Designing a minibinder against D-alanine--poly(phosphoribitol) ligase subunit 2

The target was a small bacterial protein, D-alanine--poly(phosphoribitol) ligase subunit 2.

Target sequence: MMRETSALSACKDSVRAFLAANFYVGDVAGLNDDSSLIDQGIIDSTGVLEVVGFIEQTFGIAVDDCELLPENLDTIEGIAAYVIRKQHEPAPTDALVRVT

The binder was a helical minibinder of 93 residues.

Starting sequence: PPPPRERRRERGRRLWRRFRELFRRMGGREPSEDDIREIVEMLIEELRELNPDAEEPVEEVRRNRREIGRRLLEKPFREGYFEFIALLRRFLR

Computed backbone of the complex, before any changes:
Amino acid sequence: MMRETSALSACKDSVRAFLAANFYVGDVAGLNDDSSLIDQGIIDSTGVLEVVGFIEQTFGIAVDDCELLPENLDTIEGIAAYVIRKQHEPAPTDALVRVT
Amino acid sequence: PPPPRERRRERGRRLWRRFRELFRRMGGREPSEDDIREIVEMLIEELRELNPDAEEPVEEVRRNRREIGRRLLEKPFREGYFEFIALLRRFLR
Repeated sequence: MMRETSALSACKDSVRAFLAANFYVGDVAGLNDDSSLIDQGIIDSTGVLEVVGFIEQTFGIAVDDCELLPENLDTIEGIAAYVIRKQHEPAPTDALVRVT
Repeated sequence: PPPPRERRRERGRRLWRRFRELFRRMGGREPSEDDIREIVEMLIEELRELNPDAEEPVEEVRRNRREIGRRLLEKPFREGYFEFIALLRRFLR
């Protein structure tokens, strides 16, 4: 089992705090990191878009439509791993910015 | 009447239950014309709720209803649900 980094843990804590503040949720603090947010009824369709807005704003990433996938967005673990991965990608926007 | 935030959440929970129930009833079979009609109606309802004045996305969905319906329904529930959300985002941008 991979050891959890402090960055991953901090990201999970941010996601949990957002879910607790914005969705119905006495149980989010006890929710397993790998439990389906959709299947558990924690988030709905507009809730996914709210999560996407939150992670774009908070972590400075852009979520492409093709990345709206359960593996990226249906669990706390998936969201945090996706965010960390996106923060560490070489940015194609560097090449795009140079074109302007 | 309930606060707007509670009302939005209640509507979202109803949509999710309808989506899940549709997949449960299908049980992995190919989608029927009724299944396609139902999922497309759900998509149109959400588009109108999120942007009441935008008719072009609704017309595009209607024009392509069979393709959109099959695309949403010919995959596992979670993948279909996230595709539904991706379509909402695309048509509203």

The site on the target included a hydrophobic patch formed by I38, V48, L49, L68, P70 and L73, bordered by the acids D39, E56, D65 and D74. Nearby lay a polar stretch from D44 to T46, and residues A20 to Y24. Binder helix 4 covered the patch, with helix 1 alongside. Nothing was measured in a laboratory: the structures were computed, and each effect was judged by a prediction model's interface score. Each candidate was compared with the parent sequence, the best design up to that point.

The first candidate carried F82W in helix 4, where the phenylalanine sat among target I38, V48, L68, L69, P70, L73 and D74. The substitution was predicted to be advantageous, and it entered the parent sequence. Tryptophan met the same residues, so its larger ring probably filled this mostly nonpolar hollow more completely.

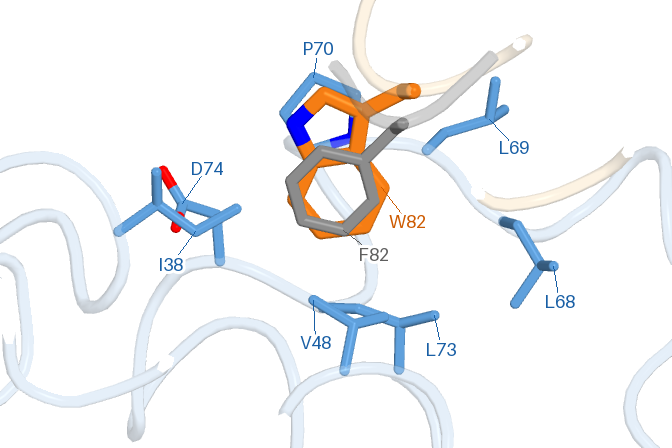
F82W among target I38, V48, L68, P70 and L73, with the old side chain in gray, the new one in orange and target residues in blue. These views use one predicted model apiece and draw its polar contacts as dashes; the description keeps to bonds found in a majority of the models.

G12V added a side chain in helix 1 where glycine only grazed target D44. Predicted binding was greatly reduced, and the parent was kept. Valine pressed against target G41, I43 and D44, and binder A86 lost contact with target L68. The helix may pass too close to this loop to accommodate a branched side chain.

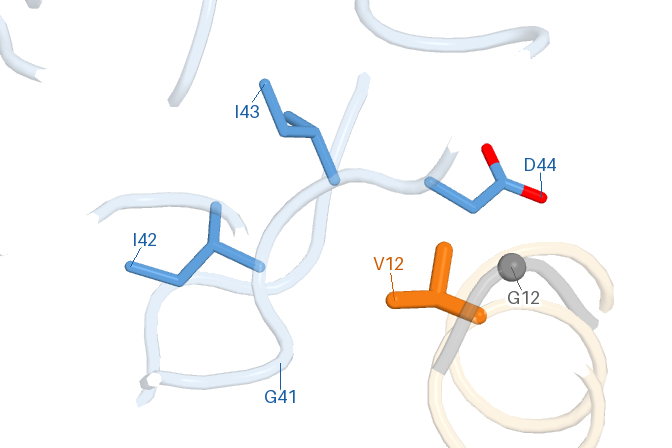
G12V beside target G41, I43 and D44, with the old binder overlaid on the new pose.

L50R/L92R replaced a helix 2 leucine resting on target T46 and a helix 4 leucine at the fringe of target L49. The pair was predicted to be highly deleterious and was discarded. Binder R92 reached L49, but R50 hardly met T46, and binder R93 lost its salt bridge to target D65. Either new charge may have been a poor substitute for a nonpolar surface.

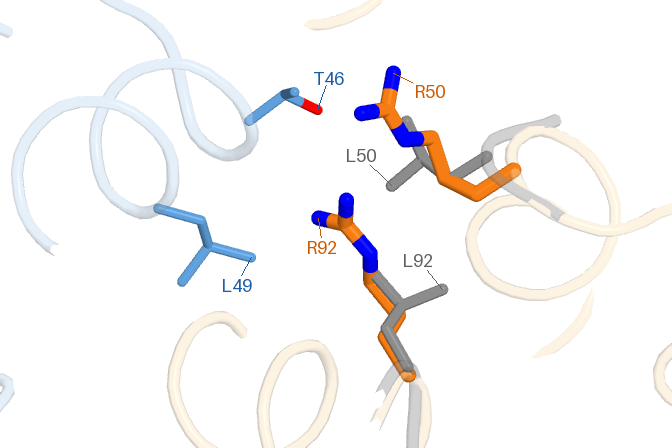
L50R/L92R with target T46 and L49.

G12R/W82F changed the glycine near target D44 and returned the tryptophan in the hollow to phenylalanine. This candidate was far inferior by the score. Yet binder R12 formed salt bridges with target D44 and E50 and a hydrogen bond to T46, while F82 kept the same neighbors. Giving up tryptophan presumably cost something, and arginine, like valine, may have crowded position 12. Attractive new contacts did not guarantee a better design.

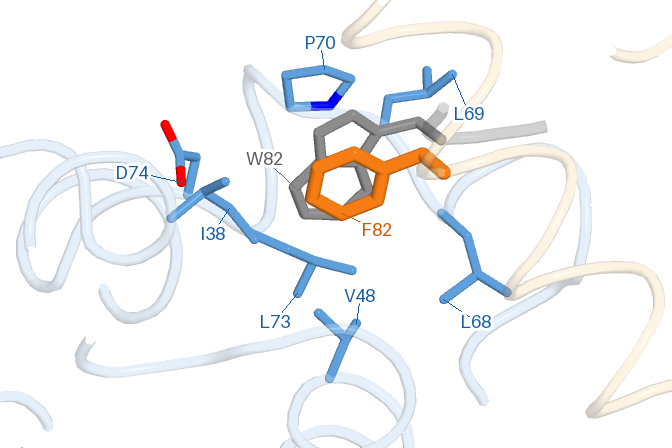
W82F among target I38, V48, L68, P70 and L73.

In P3S/A86R, the proline lay in the opening loop without a lasting target contact, and the helix 4 alanine touched target L68. Predicted binding was improved, and both substitutions were carried forward. Binder S3 remained unengaged, whereas R86 lay against target D65 and L68 and hydrogen-bonded to the L68 backbone. A long, positive side chain plausibly suited this acidic rim, although neither substitution was tested alone.

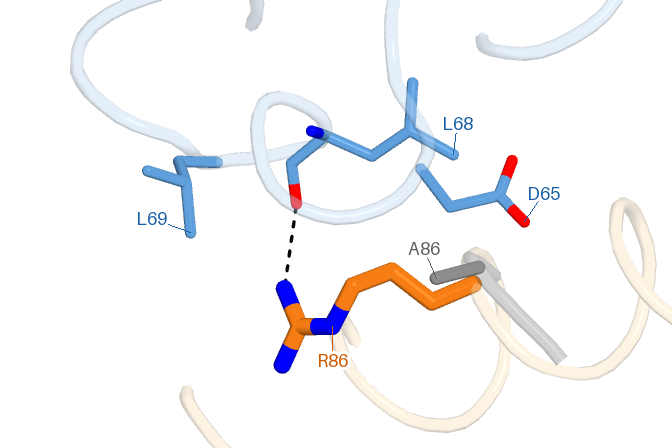
A86R beside target D65, L68 and L69.

L15E/F19I altered helix 1, where the leucine brushed target S45 and the phenylalanine had no persistent target contact. The combination was predicted to be beneficial and became the parent sequence. Binder E15 hydrogen-bonded to S45, while I19 stayed off the interface. Binder R5 and E6 also gained contacts with target A20, F23 and Y24. A carboxylate is a good partner for a serine hydroxyl, but a resettling of the helix could have mattered too.

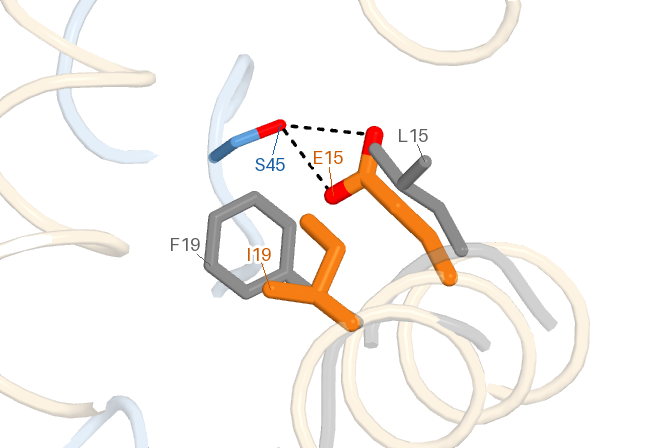
L15E/F19I with target S45.

L22W enlarged a helix 1 residue that had no regular contact with the target. It was predicted to be very damaging and was not kept. The tryptophan made no steady contact either, but binder R5 and E6 lost their packing against target N22 to Y24. The effect was probably indirect, with the extra bulk disturbing how the binder's helices sat together.

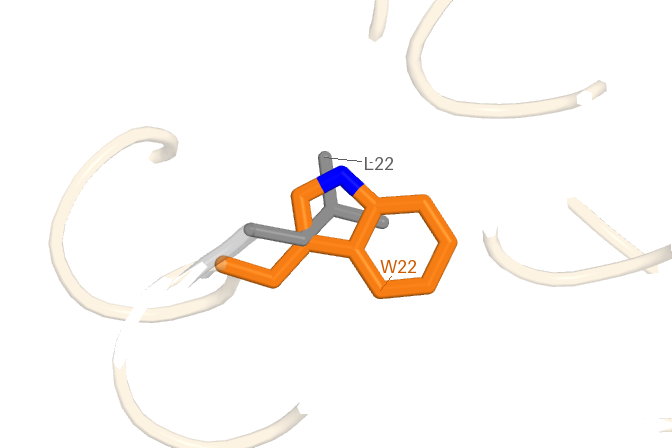
L22W, with no target residue close enough to be drawn.

S3R/I85F changed the unengaged loop serine and a helix 4 isoleucine nestled against target S45, V48 and L49. By the score, the result was much inferior to the parent. Binder R3 found no partner, and F85 exchanged target L49 for I38. Binder Y81 lost its hydrogen bond to the target S45 backbone, and binder R8 lost its links to target D44 and T46. The ring may have displaced its neighbors, though this pair could not assign the blame.

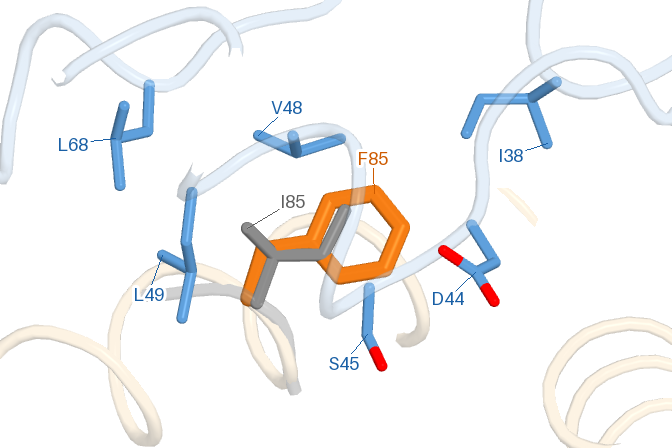
I85F with target I38, S45, V48 and L49.

E6W/R8S replaced two helix 1 residues. In the parent, E6 touched target Y24, while R8 lay against target F23, formed salt bridges with D44 and E50, and hydrogen-bonded to T46. The candidate was predicted to be harmful and was dropped. Binder W6 scarcely reached Y24, and S8 only skimmed D44. Serine was probably too short to replace arginine's network, and it offered no charge.

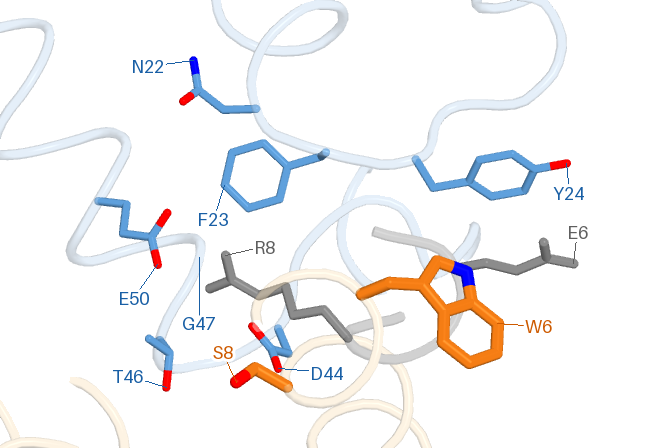
E6W/R8S with target F23, Y24, D44, T46 and E50.

E46Q removed the charge from a helix 2 glutamate lying against target T46. Predicted binding was essentially unchanged, so the parent stood. Glutamine kept the contact, suggesting that it did not depend on charge.

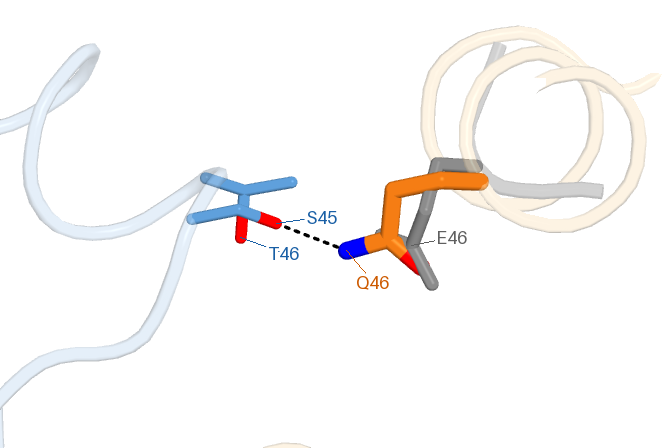
E46Q beside target S45 and T46.

R90K/L92I involved two helix 4 residues in marginal contact with target D65 and L49, respectively. The pair was predicted to be tolerated but offered no gain and was not adopted. Both replacements stayed peripheral and preserved the original chemistry, which likely explained the similar result.

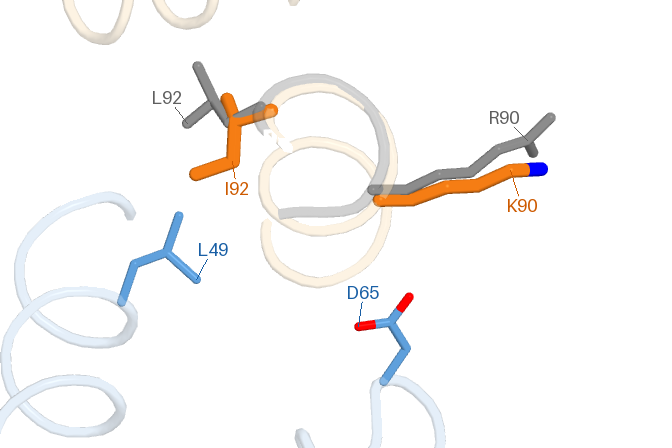
R90K/L92I near target D65 and L49.

R13S/F84Y changed a helix 1 arginine that touched target G41 and hydrogen-bonded to the I38 backbone, along with a helix 4 phenylalanine against target S45. Predicted binding was reduced, leaving the parent in place. Binder Y84 still met S45, but S13 lost hold of the target, and binder R8 lost its bonds to target D44 and T46. Arginine's reach may have helped anchor helix 1, although the tyrosine could also have contributed to the decline.

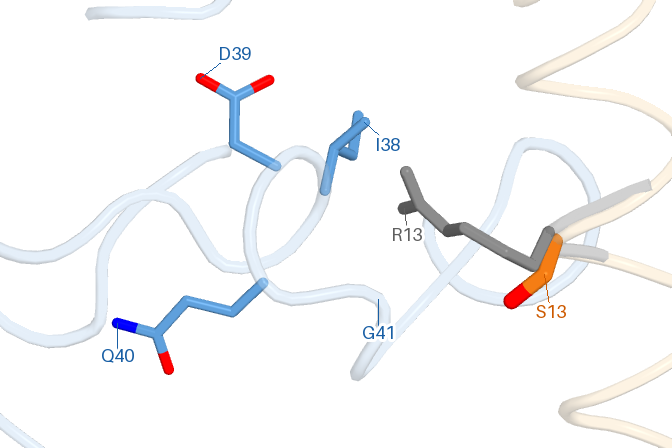
R13S near target I38, D39, Q40 and G41.

R5L/E15R made two changes in helix 1. Binder R5 had hydrogen-bonded to the backbone of target A20 and A21 and lain across N22 to Y24, while E15 bonded to target S45. The pair was predicted to be deleterious and was set aside. Binder L5 just reached N22, and R15 had no stable partner. Binder R9 picked up contacts, including a salt bridge to target E50, but these apparently did not compensate for the lost hydrogen bonds.

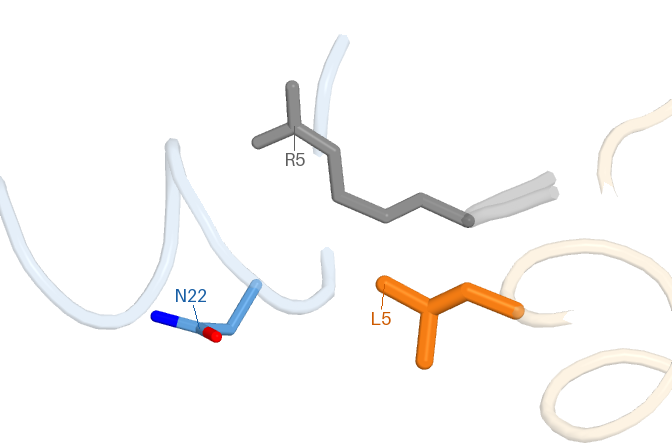
R5L near target N22, with the old binder overlaid on the new pose.

I85F was also tried alone, replacing the isoleucine against target S45, V48 and L49. It was inferior by the score. Again the ring traded target L49 for I38, and binder Y81 lost its hydrogen bond to the target S45 backbone. This isolated a cost for phenylalanine, probably one of shape, since both side chains are hydrophobic. The steeper fall with S3R/I85F hinted at an additional cost from S3R.

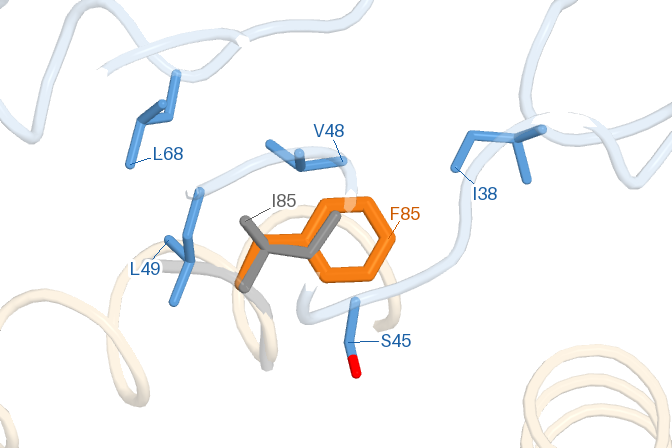
I85F among target I38, S45, V48, L49 and L68.

E15I/R78M replaced the glutamate bonded to target S45 and a helix 4 arginine that formed salt bridges with target D39 and D74. The candidate was predicted to be damaging and was not retained. Binder I15 made no lasting contact, and M78 only brushed target I38. Neither nonpolar side chain could supply the former polar interactions, and either loss might have accounted for the result.

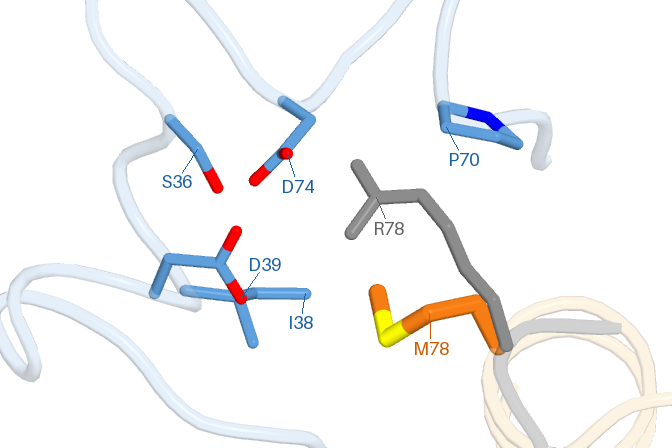
R78M near target I38, D39 and D74.

R8N changed only the arginine that engaged target F23, D44, T46 and E50. Predicted binding was reduced, and the parent was again kept. Asparagine came just within reach of D44, and binder E6 lost target Y24. Together with the serine variant, this suggested that polarity was not enough here without length and positive charge.

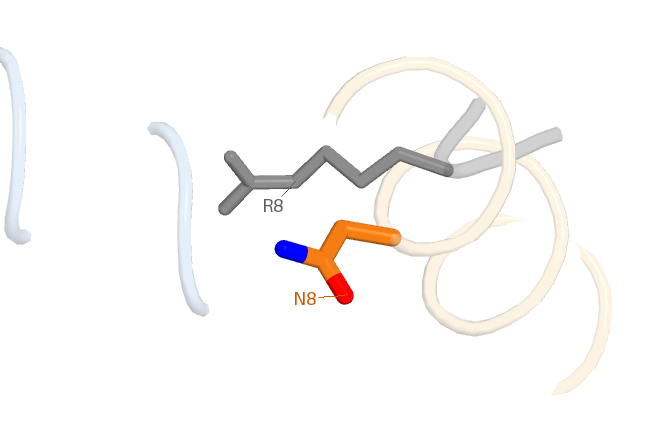
R8N, with the old binder overlaid on the new pose and no target residue near enough to be drawn.

R5H/Y81R replaced the arginine spanning target A20 to Y24 and a helix 4 tyrosine that touched target I38 and S45 and bonded to the S45 backbone. The pair was predicted to be severely harmful and was discarded. Binder H5 retained only target F23. Binder R81 kept I38 and gained a salt bridge to target D39, but left S45, while binder R78 lost target D74. The new bridge probably could not offset weakened anchors on both helices.

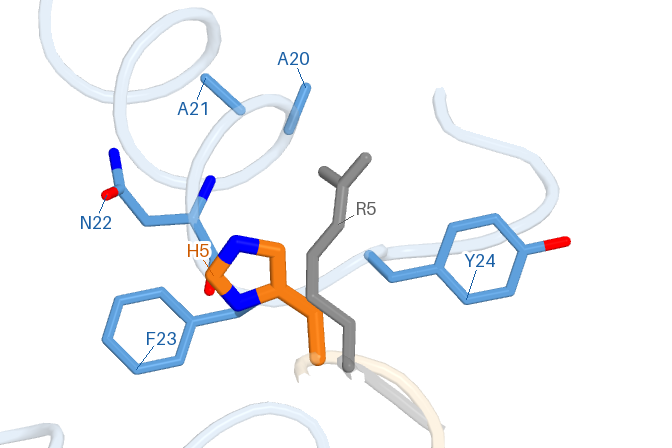
R5H beside target A20, A21, N22, F23 and Y24.

The best design overall was the parent sequence carrying P3S/L15E/F19I/F82W/A86R. It was far superior to the start by the score, and its interface was predicted with confidence.

Final sequence: PPSPRERRRERGRREWRRIRELFRRMGGREPSEDDIREIVEMLIEELRELNPDAEEPVEEVRRNRREIGRRLLEKPFREGYWEFIRLLRRFLR

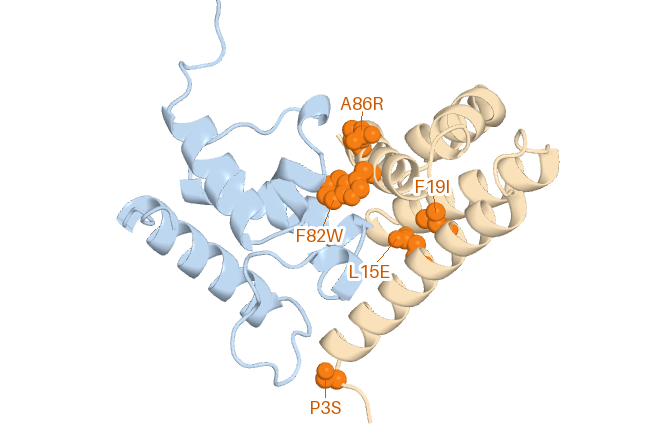
The final complex, with the target in pale blue, the binder in pale orange and side chains differing from the start as orange spheres.

The predictions favored a hydrophobic center on binder helix 4: tryptophan at 82 in the hollow, isoleucine rather than phenylalanine at 85, and tyrosine at 81 against target S45. Around it, binder arginines at 78, 86, 89 and 93 met the acidic rim and nearby backbone, although 89 and 93 were never varied. On helix 1, the favored designs had arginine at 8 for target D44 and E50, arginines at 5 and 13 for backbone hydrogen bonds, and glutamate at 15 for target S45. The evidence for positions 5, 13, 15, 78, 81 and 86 came only from paired substitutions. Conservative changes at binder positions 46, 90 and 92 were predicted to be harmless. The predictions argued against replacing glycine 12 with a bulky residue, placing tryptophan at 22, exchanging leucines 50 and 92 together for arginine, and shortening the arginines that reached across to the target.